# Point mutations in a minibinder against a Sphingomonas McjB-domain protein

The target was a Sphingomonas protein containing a microcin J25-processing protein McjB C-terminal domain, and the binder was a helical minibinder of 85 residues.

Target sequence: MTAPILHKLGTALRLGGHDRRLVAEALAALVVARARTLLPFRVLARQLGGLTPPPPVPAVASPPPPDVRAVVHDIRWAVVALAPWLPFRSLCLQQAIAARTMLSRRGIDSVLHLGVDRSKPEKLGAHAWLDTGGMPVTGYPVDPALVEVGRFTTPAR

Starting binder: NHRIDEIAKDYGEIVYDFFKANGYELSEEDAEKVTKKIVEKRVANGEDPNDPVSNLPLAALLDSIAFLKDALEGNPDAIQDFINQ

In the starting model, binder helix 1 lay against Phe41 and Arg42 of a target helix and reached the target loop at Leu51, Thr52 and Pro53. Binder helix 3 also touched Phe41, and covered the target's strand residues Leu114, Val116 and Val149 and its loop residue Arg118.

All structures were computed, as was every verdict on whether a mutation strengthened, weakened or maintained binding; nothing was measured. Each variant was made from, and compared with, the best design so far, called the reference.

## 1. Ile65Trp

Ile65, on binder helix 3, rested against target Val149. Tryptophan here was predicted to be harmful, and the starting design remained the reference. The variant could not be placed reliably on the target, perhaps because the indole was too large for the space beside Val149.

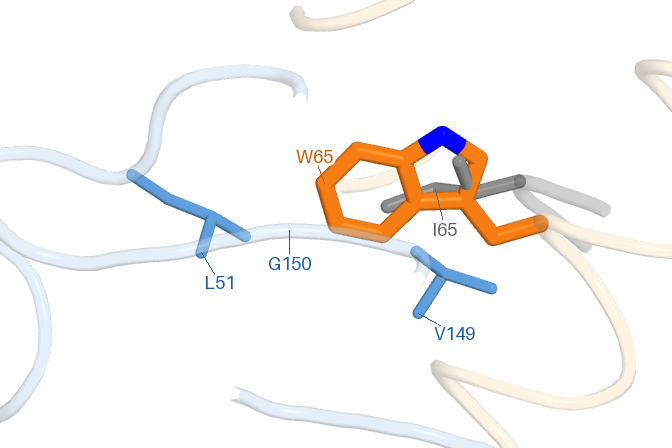
Ile65Trp near target Leu51, Val149 and Gly150, with the old side chain gray, the new one orange and target residues blue. In every panel, a dashed line is a polar contact in that particular model; the text counts only contacts that most of the models share.

## 2. Leu62Trp

One turn earlier, binder Leu62 sat against target Leu114, Val116 and Val149. The prediction for tryptophan was harmful, so leucine stayed. No trustworthy bound arrangement emerged. Tryptophan is hydrophobic too, which suggests that this patch of strands selected for size and shape as well.

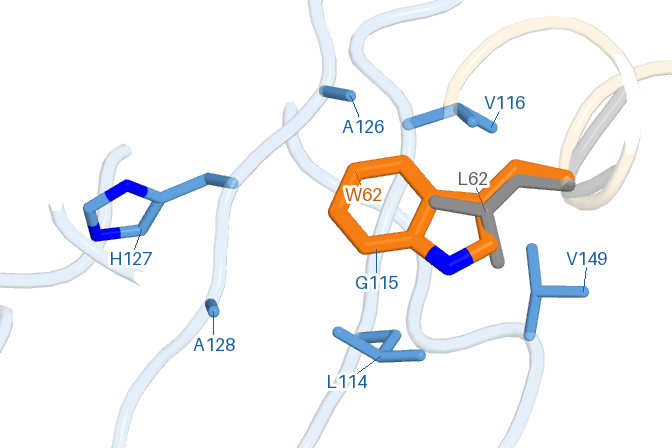
Leu62Trp, overlaid on the reference pose, with target residues including Leu114, Val116 and Val149.

## 3. Asn22Ser

Asn22, on binder helix 1, leaned on target Pro53. Shortening it to serine was predicted to be harmless, with no gain to justify keeping it. Serine only grazed the proline, and binder Ile65 lost its contact with target Val149, so neither contact seemed essential in its starting form.

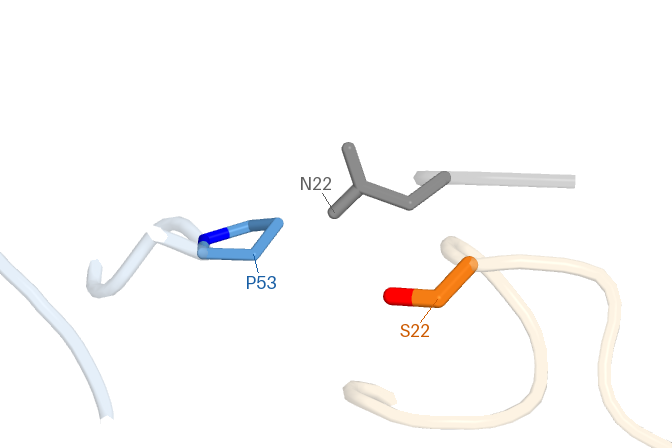
Asn22Ser beside target Pro53.

## 4. Asn22Gln

The same binder asparagine, against target Pro53, was lengthened by a methylene. This mutation was predicted to be strongly helpful, and the variant became the reference. Glutamine still lay against Pro53. Its longer reach may have fitted the ring better than asparagine or serine could, but the contacts alone did not explain so large a gain.

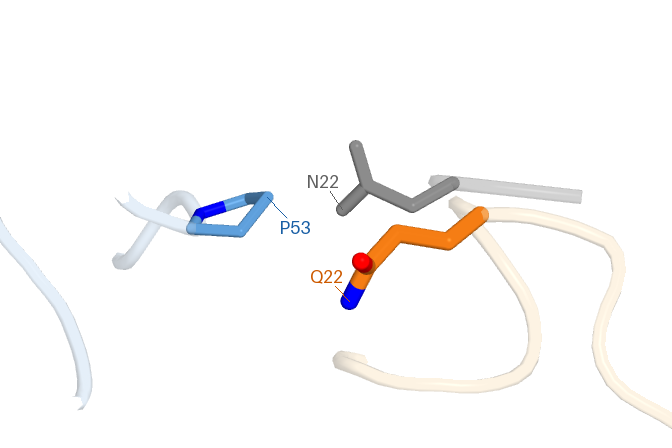
Asn22Gln beside target Pro53.

## 5. Ile65Lys

Binder Ile65, the neighbour of target Val149, was changed to lysine. The substitution was predicted to be severely harmful and was dropped. The complex could not be modelled with confidence. A charge beside a nonpolar surface is costly to desolvate, and together with the tryptophan result this suggested a preference for a moderately sized aliphatic residue.

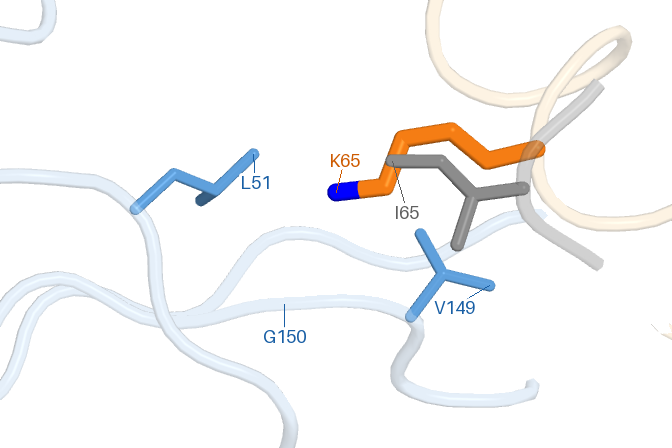
Ile65Lys with target Leu51, Val149 and Gly150.

## 6. Val53Asp

Val53, in a binder loop, only brushed target Arg34, Leu38 and Leu91. Aspartate was predicted to be helpful and joined Gln22 in the reference. It formed a salt bridge with target Arg34, while binder Asp10 gained contact with target Phe41. The likely benefit was that an underused hydrophobic residue gave way to a partner for a nearby positive charge.

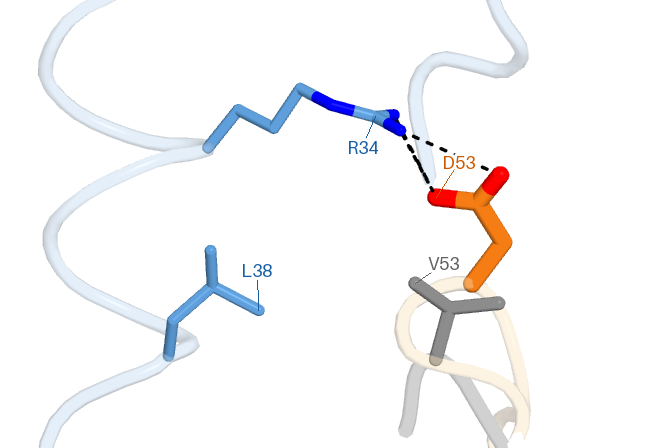
Val53Asp with target Arg34 and Leu38.

## 7. Asp53Gln

Binder Asp53, now paired with target Arg34, was replaced by neutral glutamine. The predicted effect was harmful, and aspartate was retained. Glutamine lost the salt bridge and merely skimmed target Arg89 and Leu91. Binder Asp10 also lost its packing against target Pro40 and Phe41 and its hydrogen bond to the Arg42 backbone. With both valine and glutamine ranked below aspartate, the negative charge was probably what mattered.

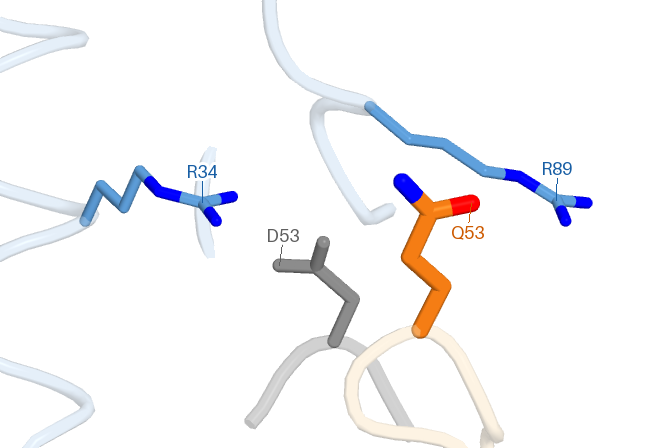
Asp53Gln with target Arg34 and Arg89.

## 8. Asp10Ile

Asp10, on binder helix 1, touched target Pro40 and Phe41, hydrogen-bonded to the backbone of Phe41 and Arg42, and made a salt bridge with Arg42. Isoleucine was predicted to be harmful and was not kept. It scarcely reached target Arg42, although binder Leu58 gained contact with Phe41. That extra packing presumably could not replace the carboxylate's polar interactions.

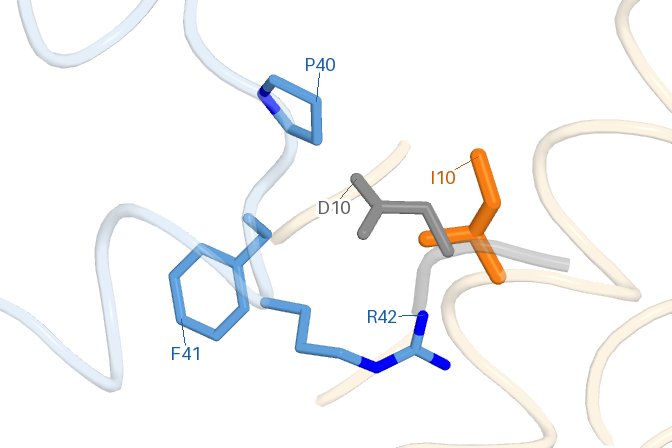
Asp10Ile with target Pro40, Phe41 and Arg42.

## 9. Asp70Asn

Asp70, on binder helix 3, formed a salt bridge with target Arg118. Swapping the acid for its amide was predicted to be harmless, and the reference stood. Asparagine made no persistent target contact. This ion pair apparently contributed little, as often happens when water competes for both charges.

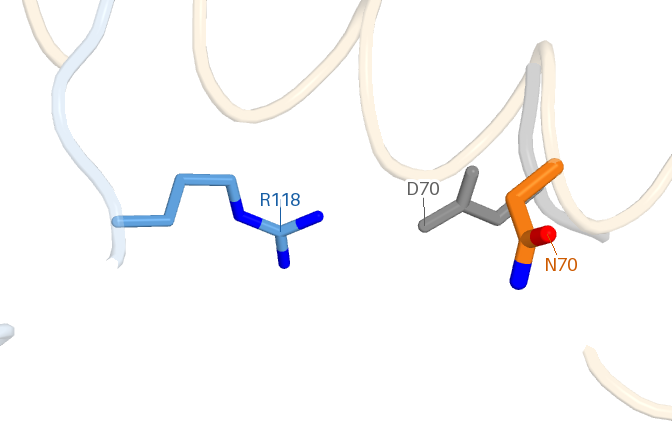
Asp70Asn beside target Arg118.

## 10. Glu47Gln

The binder loop residue Glu47 had no stable contact with the target. Glutamine came out as neutral in the prediction and was not adopted. It found no lasting partner either, so removing the charge probably left the interface undisturbed.

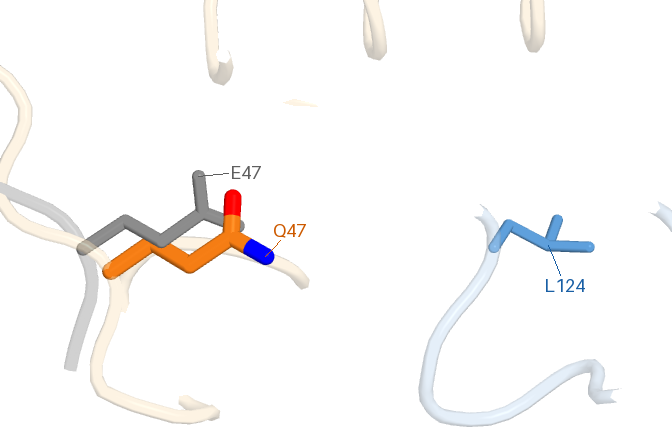
Glu47Gln near target Leu124.

## 11. Leu62Lys

In the reference, binder Leu62 nestled against target Leu114, Gly115, Val116 and Val149. Lysine in its place was predicted to be very harmful, and leucine was kept. No dependable binding geometry was obtained. Burying an ammonium group in this hydrophobic patch was the likely penalty; the position appeared to accept neither that charge nor tryptophan's bulk.

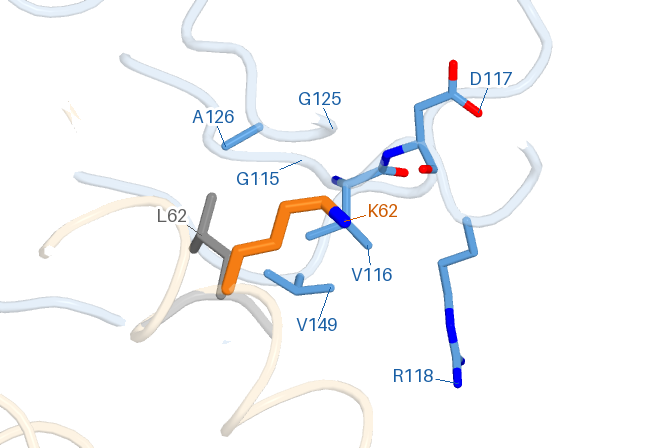
Leu62Lys, overlaid on the reference pose, with target residues including Gly115, Val116, Ala126 and Val149.

## 12. Arg42Phe

The binder's own Arg42, on helix 2, made only glancing contact with target Lys123 and Leu124. Phenylalanine was predicted to be helpful and was carried into the reference. The ring settled against target Glu122, Lys123 and Leu124, and binder Glu47 and Ala59 also came into contact with Leu124. It probably gave the leucine a better nonpolar surround, and removing a positive charge near Lys123 may have contributed.

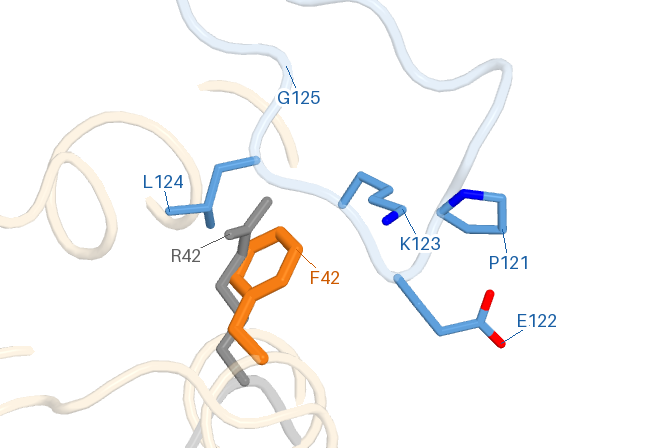
Arg42Phe beside the target stretch from Pro121 to Gly125.

## 13. Ile14Val

Ile14, on binder helix 1, lay against target Phe41 and Arg42. Trimming it to valine was predicted to be helpful, making this variant the reference. Valine kept both partners, so the contacts offered no clear explanation. The smaller side chain may have let the two helices sit together more comfortably.

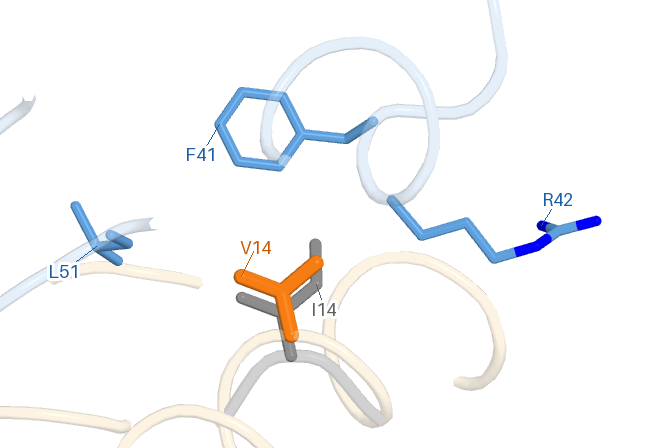
Ile14Val with target Phe41, Arg42 and Leu51.

## 14. Phe18Val

A turn further along, binder Phe18 spanned target Leu51, Thr52 and Pro53. The mutation to valine was predicted to be harmless, and the reference kept phenylalanine. Valine reached only Leu51, but binder Val14 now touched that leucine too, which may have offset the loss of the ring.

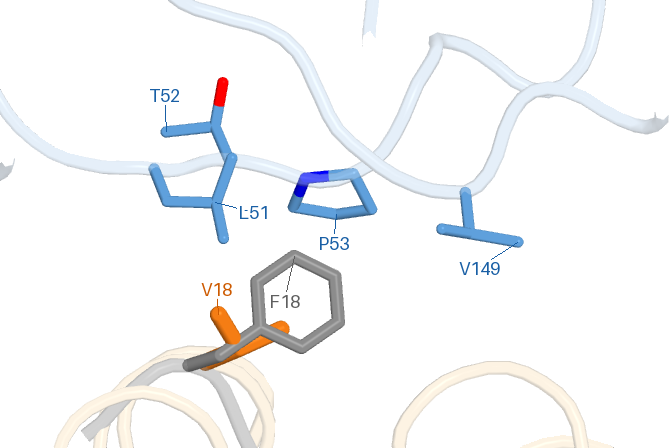
Phe18Val with target Leu51, Thr52, Pro53 and Val149.

## 15. Ser54Thr

Ser54, in a binder loop, lightly touched target Leu91 and Leu124. Predicted binding was essentially unchanged with threonine, so serine stayed. The same marginal contacts remained, suggesting that the added methyl group found nothing useful to fill.

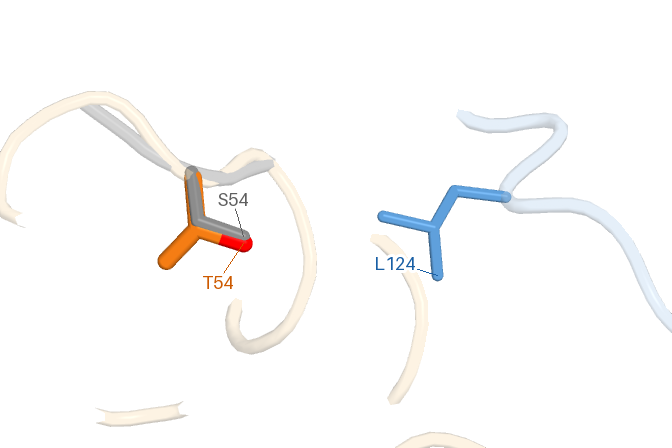
Ser54Thr near target Leu124.

## 16. Glu13Lys

Glu13, on binder helix 1, had formed a salt bridge with target Arg42 in the starting model, but in the reference it only skirted Arg42 and Arg46. Reversing its charge was predicted to be harmless, and the reference was left as it was. Lysine made just a passing contact with target Arg42 and could presumably turn its charge toward solvent.

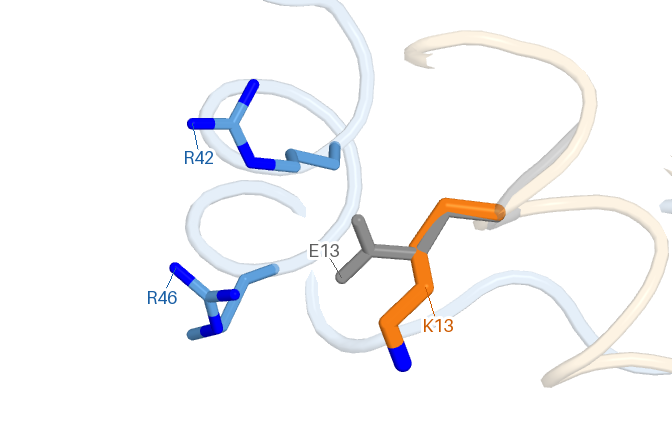
Glu13Lys with target Arg42 and Arg46.

## The final design and the target's preferences

The best design was variant 13, which carried Ile14Val/Asn22Gln/Arg42Phe/Val53Asp. It was predicted to bind far better than the start, and its interface was modelled with confidence.

Final binder: NHRIDEIAKDYGEVVYDFFKAQGYELSEEDAEKVTKKIVEKFVANGEDPNDPDSNLPLAALLDSIAFLKDALEGNPDAIQDFINQ

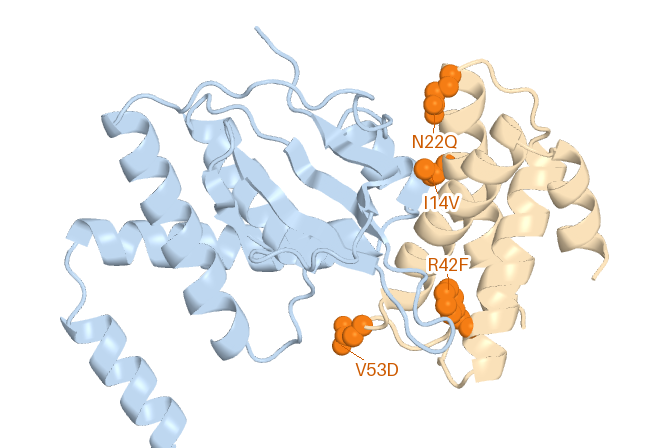
The final complex, with the target pale blue, the binder pale orange and the side chains of Ile14Val/Asn22Gln/Arg42Phe/Val53Asp as orange spheres.

The predictions favored medium-sized aliphatic side chains over the target's strands: binder Leu62 against Leu114, Gly115, Val116, Ala126 and Val149, and binder Ile65 beside Val149. Tryptophan was disfavored at both positions, and lysine strongly so.

They also favored two binder aspartates. Asp10 engaged the target backbone at Phe41 and Arg42 as well as that arginine's charge, and Asp53 paired with target Arg34. The uncharged alternatives examined at these positions all ranked lower. By contrast, the binder's charges at Glu13, Glu47 and Asp70 were individually dispensable, so a salt bridge in a model did not by itself mark a residue as important.

Around these anchors, the preferred binder residues were phenylalanine over arginine at 42, against target Leu124; glutamine over shorter polar residues at 22, against target Pro53; and valine over isoleucine at 14, against target Phe41 and Arg42. Binder position 18 tolerated valine and position 54 threonine. In the final model, binder Tyr11 and Leu61 also flanked target Phe41, and binder Asn45 and Asn55 hydrogen-bonded to the backbone of target Pro121 and Ala126, respectively, though no variant tested their importance.

Above all, the predictions argued against putting a positive charge or a bulky ring on the hydrophobic strand patch, or removing the acids that met target Arg34 and Arg42 from binder positions 53 and 10.